Engineer: The target is the CRISPR-associated exonuclease Cas4 from a Candidatus Bathyarchaeota archaeon, possibly just one domain of it: MRGSTSGGKPVISAWDISQYYYCKRKLYFLKVLGVPAPARRKMERGREVDEAEGKLMARRKTLYGFERGEIAEVIEGLYLFDEELGLEGEVDQTVILKSGEVIPVDVKYTDISTIQKHYKKQLTAYAILLDKQFNTNVRRAVVRFAKQRKSVHTPITWRDKKTLMAELQNIRSLINNETIPKPASPRKCGYCEVRKYCEAYK

The starting design is an 80-residue minibinder: MSRKLDLDDPADRERYDELNREAARITVEAIRQYRANGESLSHPLEKRLAEIGRQMPDGDPELQVRRGREAVRRAAEAAR

Structure prediction before any mutation:
Amino acid sequence: MRGSTSGGKPVISAWDISQYYYCKRKLYFLKVLGVPAPARRKMERGREVDEAEGKLMARRKTLYGFERGEIAEVIEGLYLFDEELGLEGEVDQTVILKSGEVIPVDVKYTDISTIQKHYKKQLTAYAILLDKQFNTNVRRAVVRFAKQRKSVHTPITWRDKKTLMAELQNIRSLINNETIPKPASPRKCGYCEVRKYCEAYK
Amino acid sequence: MSRKLDLDDPADRERYDELNREAARITVEAIRQYRANGESLSHPLEKRLAEIGRQMPDGDPELQVRRGREAVRRAAEAAR
Repeated sequence: MRGSTSGGKPVISAWDISQYYYCKRKLYFLKVLGVPAPARRKMERGREVDEAEGKLMARRKTLYGFERGEIAEVIEGLYLFDEELGLEGEVDQTVILKSGEVIPVDVKYTDISTIQKHYKKQLTAYAILLDKQFNTNVRRAVVRFAKQRKSVHTPITWRDKKTLMAELQNIRSLINNETIPKPASPRKCGYCEVRKYCEAYK
Repeated sequence: MSRKLDLDDPADRERYDELNREAARITVEAIRQYRANGESLSHPLEKRLAEIGRQMPDGDPELQVRRGREAVRRAAEAAR
């Protein structure tokens, strides 16, 4: 079930946040205009890659750089919703260490293997949601670049969380269809899946 | 009452992180107890969360306990 509305307030997903920071206009085409896009294809193609990745990772002595002995639990596909913020997300994997540390992991199937700004914003959204779910303070996250078999850790600070929370109302205003945003930098358009719709729009 | 943490002090930031890790361990245990027995936040775990809350910057044990109860409730709803 999708939590796309809550008390008349549009619900923002962690994925919506990543698209917003990638390009505000891209999010507008995907979320407001509803153009056909491969975002939904993740569930089917990702399932096949996720199964192969899961079998590979099960054989390793470490998981995302954590020793198996320090891991208390790994939760798959944890759905989270915060009614007060109007924020939701499904975390690919949540690693809970025996120390009590809670760490979100997001799996990317891209050719790029470095953490991008919009990835960190998505992870920050997961961290905010996990703080409430586990009554804690998430301090870092992991991006697993599955095609490159590479895991990269990134810190998530209190300031990262505060900055994102302050931006949520601007993201919500975009989703409420108030104004089509200006295009982002042309350098981001090369592989944008809504490029043809964006170029046709005047 | 324990002294209040000063998050501008690195030693106090490390202590804050330790308290949050312990709160997460207690919260995970509360969820496991609920899954096994249907028990809401048990009194021993509630007492431990209250003690952590007294040591947090807010110094509010009831806030910490309420967050633990809400975490169990959310986990129960997610399982439906």

Where does it sit?

Analyst: Its first and third helices face the target's helical Lys132 to Phe134, the loop that follows through Arg139, and nearby strands and loops, including Glu73 and Ile96 to Glu101. All structures and outcomes here are computed predictions, not measurements.

Engineer: Start with D17H and A23F together in helix 1. The binder's Asp17 forms a salt bridge with the target's Arg139, and Ala23 grazes the target's Phe134 and Asn135.

Analyst: This mutant ranks worse, and no reliable binding pose emerges. Histidine gives up the negative charge, and phenylalanine may crowd the target, but either edit could be responsible. The starting design remains the current lead.

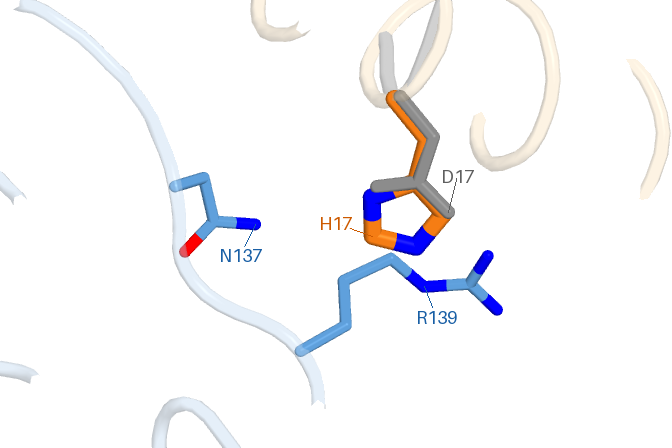
D17H is overlaid on the earlier pose near the target's Asn137 and Arg139, with the old side chain gray, the new one orange and target residues blue. Throughout, dashed lines are the polar contacts of just the one model drawn; the description keeps to bonds found in a majority of the models.

Engineer: What about A23S alone, at that same light contact?

Analyst: Predicted affinity rises. Ser23 hydrogen-bonds to both the backbone and side chain of the target's Asn135, and the binder's Thr27 gains a hydrogen bond to the Phe134 backbone. A hydroxyl seems to supply a polar partner while adding little bulk. This becomes the current lead.

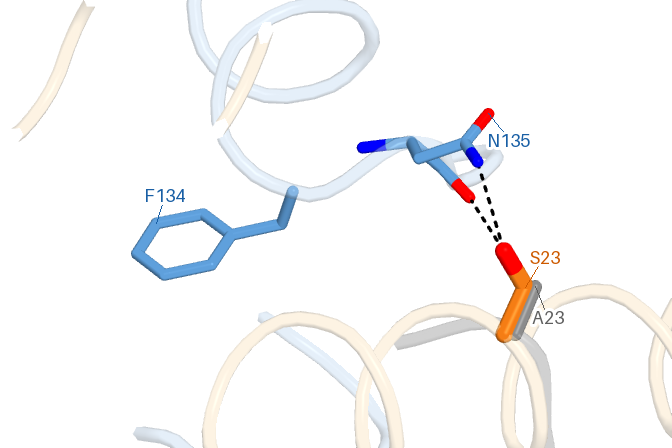
A23S is shown beside the target's Phe134 and Asn135.

Engineer: In helix 2, Leu49 only brushes the target's Asn135. How does L49M fare?

Analyst: It is predicted to bind far more weakly, so it is dropped. Methionine makes the same faint contact, while the binder's Ala71 loses a backbone hydrogen bond to the target's Gln133. Packing between the binder's helices may be disturbed, but the contacts hardly explain so large a drop.

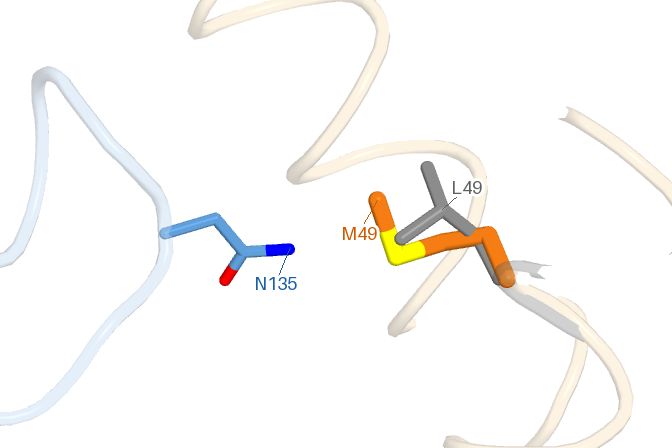
L49M is shown near the target's Asn135.

Engineer: Y16E replaces a helix 1 tyrosine that rests against the target's Asn137.

Analyst: Predicted affinity is essentially unchanged. Glu16 finds no lasting contact with the target, which suggests the ring contributes little. The current lead keeps its tyrosine.

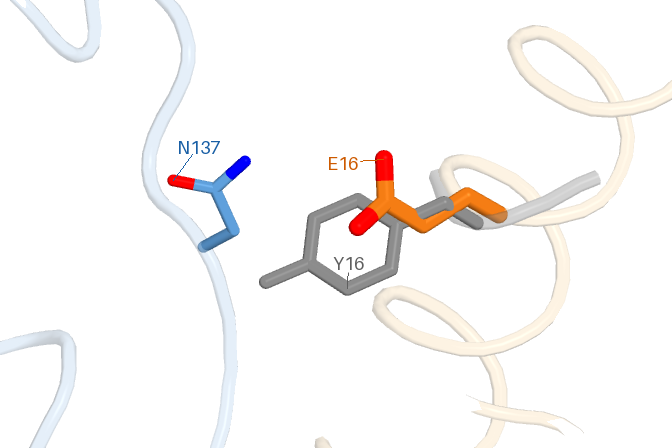
Y16E is shown near the target's Asn137.

Engineer: In helix 3, Arg74 lies against the target's Lys132, two positive charges side by side. What does R74I do?

Analyst: It ranks far worse, with no dependable pose, and Arg74 stays. Any relief of repulsion seems outweighed, perhaps because arginine's reach and hydrogen-bonding guanidinium group suit this spot.

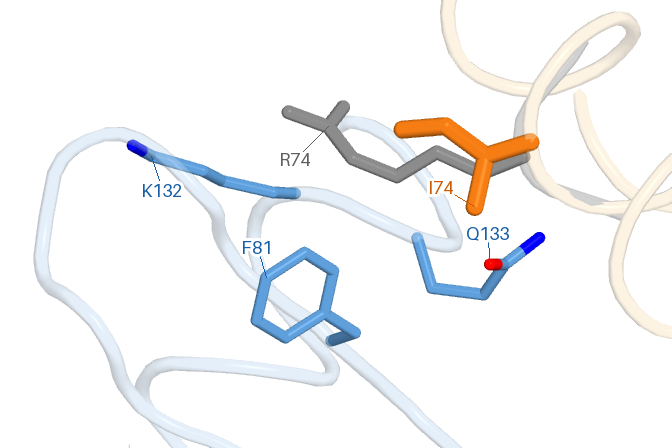
R74I is overlaid on the earlier pose near the target's Phe81, Lys132 and Gln133.

Engineer: And S23F, at the serine that hydrogen-bonds to the target's Asn135?

Analyst: Predicted affinity falls sharply, and the binder's placement becomes uncertain. Phenylalanine cannot make the hydroxyl's bonds and is probably too large to sit so near the target's backbone. That fits the earlier mutant carrying Phe23, and serine is retained.

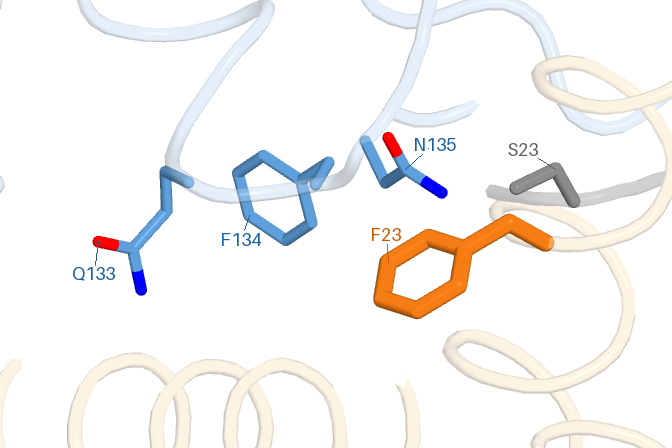
S23F is shown beside the target's Gln133, Phe134 and Asn135.

Engineer: Take R21M with R67E. Arg21, in helix 1, lies along the target's Ser99, Gly100 and Glu101, while Arg67, in helix 3, just reaches Asn135.

Analyst: The pair is predicted to destabilize the complex severely, leaving no trustworthy pose. One edit removes a positive charge and the other reverses one, near a target surface with several acidic residues. That may matter, though their effects cannot be separated. Neither is kept.

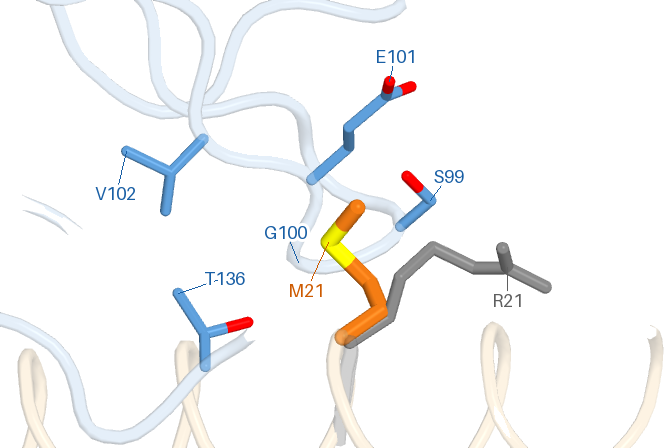
R21M is overlaid on the earlier pose near the target's Ser99, Gly100 and Glu101.

Engineer: Suppose L49M is combined with R74K, changing the leucine near the target's Asn135 and the arginine against Lys132.

Analyst: That mutant is predicted to bind far worse and has no convincing pose. Lysine preserves the charge but lacks the guanidinium group. However, L49M already brings a large predicted loss alone, so this says little about lysine. The current lead stands.

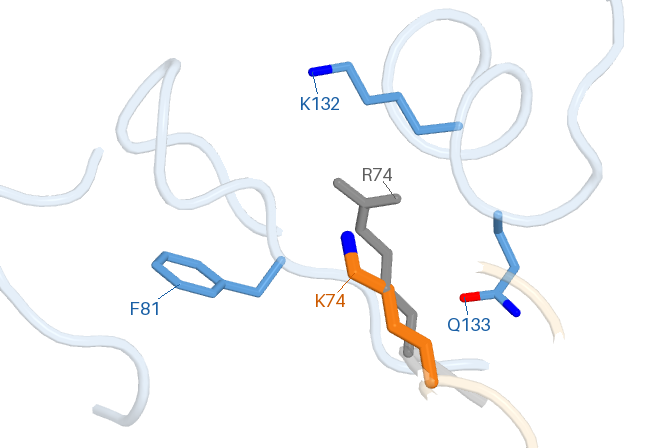
R74K is shown near the target's Phe81, Lys132 and Gln133.

Engineer: How about R21H by itself, where the arginine covers the target's Ser99 to Glu101?

Analyst: It is predicted to bind much more tightly and becomes the current lead. His21 sits against Gly100 and Glu101, with no new bond to account for the gain. A compact polar side chain may fit this loop more comfortably than a long, flexible one.

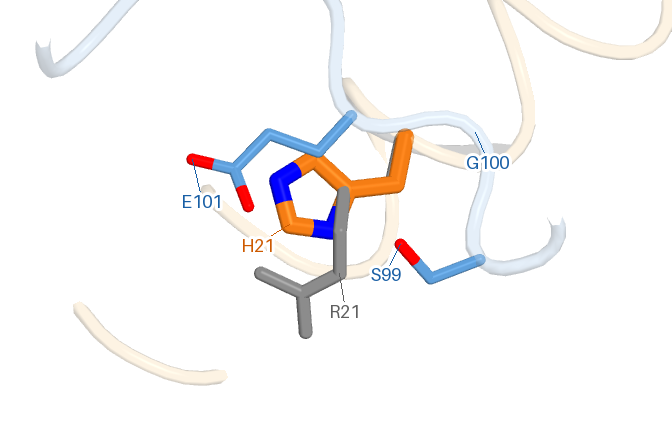
R21H is shown against the target's Ser99, Gly100 and Glu101.

Engineer: Gln64, in helix 3, has a hydrogen bond involving backbone with the target's Asn135. What happens with Q64L?

Analyst: It ranks worse and is set aside. That bond survives, and the binder's Thr27 gains contact with Asn135. But its Ser23 loses a hydrogen bond to Asn135, Ala71 loses one to Gln133, and Asn20 no longer nestles against Thr136. Leucine's shape may unsettle the neighboring contacts.

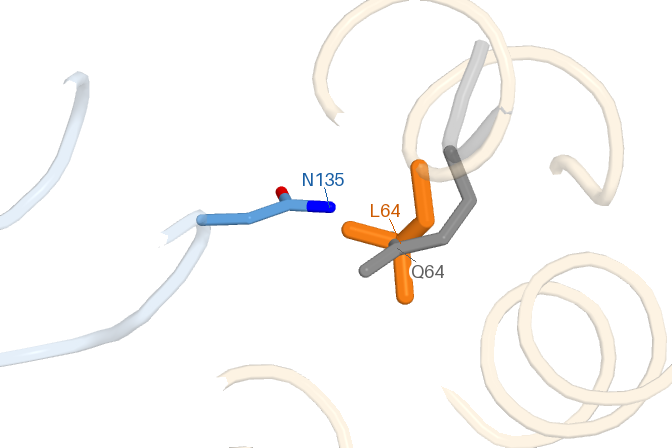
Q64L is shown beside the target's Asn135.

Engineer: Consider H21R with I31L, both in helix 1. His21 touches the target's Gly100 and Glu101, and Ile31 leans on Phe134.

Analyst: Predicted affinity falls steeply, and no clear pose is found. Restoring arginine undoes a large predicted gain, which probably explains at least part of this. Leucine's own effect is unresolved, and both edits are discarded.

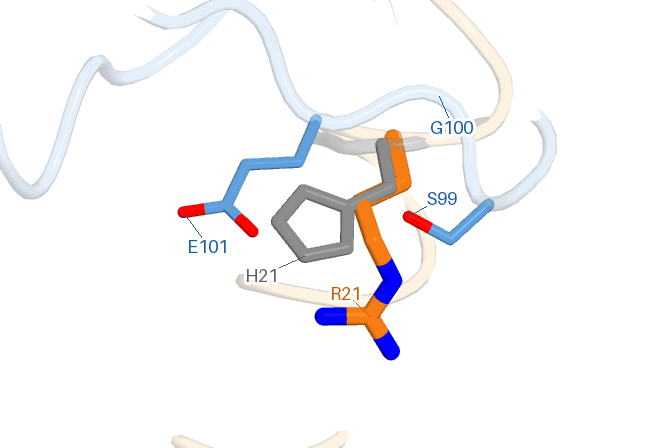
H21R is shown near the target's Ser99, Gly100 and Glu101.

Engineer: What of T27I with Q64I? Thr27 touches the target's Phe134 and hydrogen-bonds to its backbone, while Gln64 has that bond with Asn135.

Analyst: Together they are predicted to stabilize the complex, and both enter the current lead. The pose shifts, with Ile27 against Phe134 and Ile64 against Asn135. The binder's Ser23 now bonds to the Phe134 backbone and gives up its bond to the Asn135 side chain. Its His21 trades Glu101 for Ser99, and Ala24 leaves Thr136. Nonpolar packing may be paying off while serine takes over threonine's polar role, but neither edit can be credited alone.

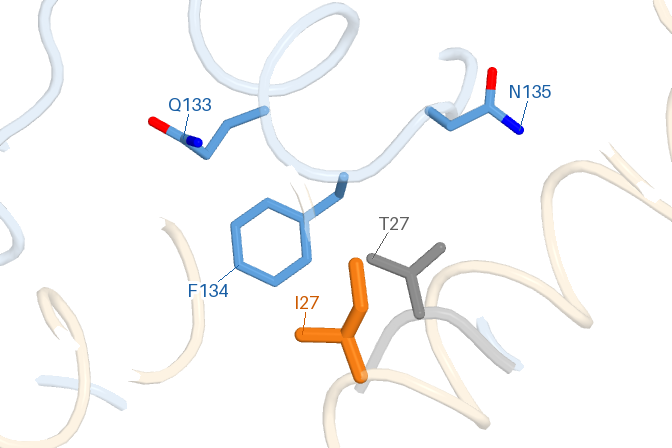
T27I is shown beside the target's Gln133, Phe134 and Asn135.

Engineer: Now I27D with A79V. Ile27 rests on the target's Phe134, and Ala79, in the binder's tail, skims Glu76.

Analyst: This ranks far worse, without a credible pose, so neither carries forward. A carboxylate pressed against an aromatic ring would shed water with little in return. That is a likely cause, although the valine may contribute.

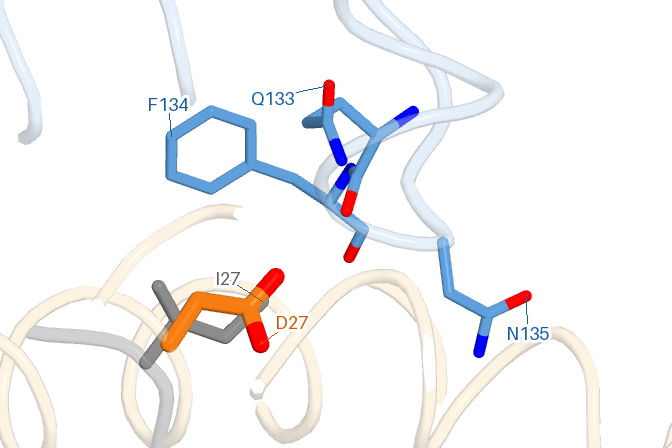
I27D is overlaid on the earlier pose near the target's Gln133, Phe134 and Asn135.

Engineer: And D17N with A79I, altering the salt bridge to the target's Arg139 and the same faint contact with Glu76?

Analyst: The mutant is predicted to bind much more weakly and is not adopted. Asn17 hydrogen-bonds to the target's Asn137 in place of the salt bridge, and Ile79 makes no consistent contact. The binder's His21 slips from Ser99 to Glu101, Arg67 loses a salt bridge to Asp82, and Glu70 loses a hydrogen bond to Gln133. Asp17's charge may help hold the pose, but both mutants that enlarge Ala79 also fare poorly, so the cause stays open.

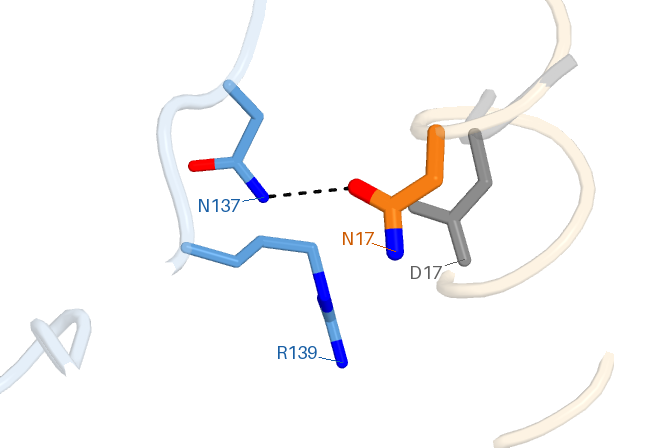
D17N is shown near the target's Asn137 and Arg139.

Engineer: Gly68, in helix 3, scarcely meets the target's Gln133. What does G68V change?

Analyst: It ranks about level, so the current lead keeps glycine. Val68 reaches the target's Phe134, and the binder's Tyr16 and Val28 gain contact with Asn137 and Ala72. Meanwhile Ser23 swaps its bond to the Phe134 backbone for one to Asn135, Asn20 loses its bond to Thr136, and His21 leaves Ser99. Gains and losses appear to cancel.

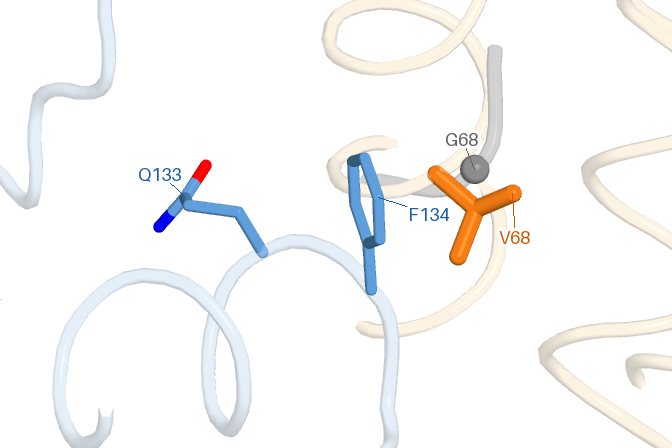
G68V is shown beside the target's Gln133 and Phe134.

Engineer: I27V trims the isoleucine lying on the target's Phe134.

Analyst: Predicted affinity holds about steady. Valine still covers the ring, though the binder's Glu70 loses its hydrogen bond to Gln133. Either branched nonpolar residue seems adequate, and isoleucine stays.

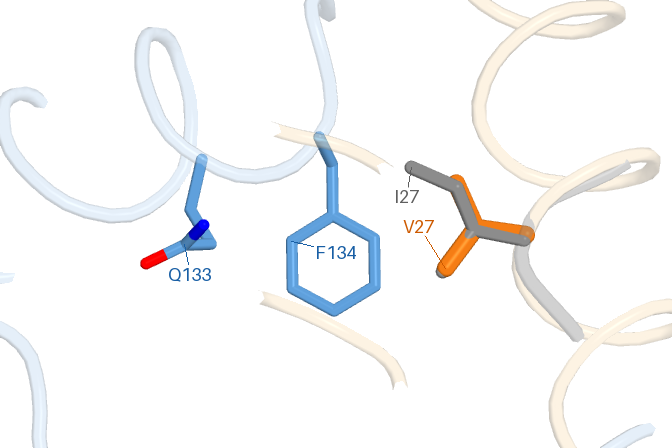
I27V is shown beside the target's Gln133 and Phe134.

Engineer: What about H21N, where the histidine now touches the target's Ser99 and Gly100?

Analyst: It is predicted to bind about equally well, and histidine is retained. Asn21 touches the same two residues, suggesting that modest size and polarity matter more than the ring itself.

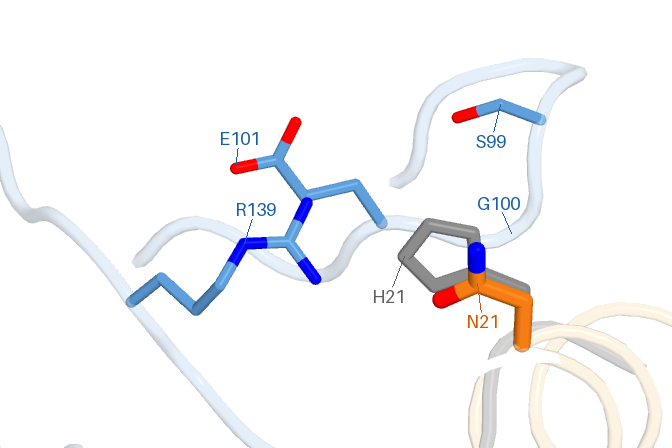
H21N is shown near the target's Ser99, Gly100 and Glu101.

Engineer: Which design comes out best overall?

Analyst: The one carrying R21H, A23S, T27I and Q64I, which ranks far better than the start and has a confidently predicted interface: MSRKLDLDDPADRERYDELNHESARIIVEAIRQYRANGESLSHPLEKRLAEIGRQMPDGDPELIVRRGREAVRRAAEAAR

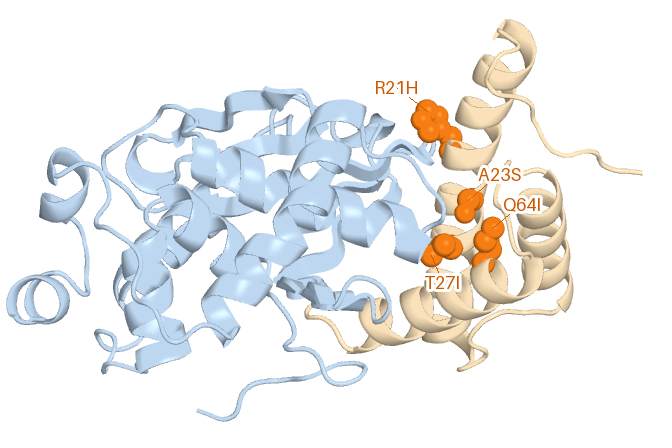
The final complex is shown with the target pale blue, the binder pale orange and side chains that differ from the start as orange spheres.

Engineer: So what does this target want from a binder?

Analyst: On helix 1, the predictions favor a small hydrogen-bonding residue at 23 for the backbone of the target's Phe134 and Asn135, isoleucine or valine at 27 against Phe134, and histidine or asparagine at 21 against Ser99 and Gly100. On helix 3, they favor arginine at 74, which in the final pose touches the target's Tyr79 and bonds to Phe81 and Gln133. Isoleucine at 64 is supported only alongside the edit at 27.

Salt bridges from the binder's Asp17, Arg35 and Arg67 to the target's Arg139, Glu73 and Asp82 surround this center and look worth preserving, though none is tested alone. The binder's Asn20 and Arg25 add modelled hydrogen bonds to Thr136 and Ser99, while positions 16 and 68 tolerate the substitutions tried.

The predictions argue against phenylalanine at 23, arginine at 21, methionine at 49, leucine at 64 and isoleucine at 74. Less certainly, since the evidence comes from paired edits, they discourage negative charge at 27 or 67, loss of charge at 17 and added bulk at 79.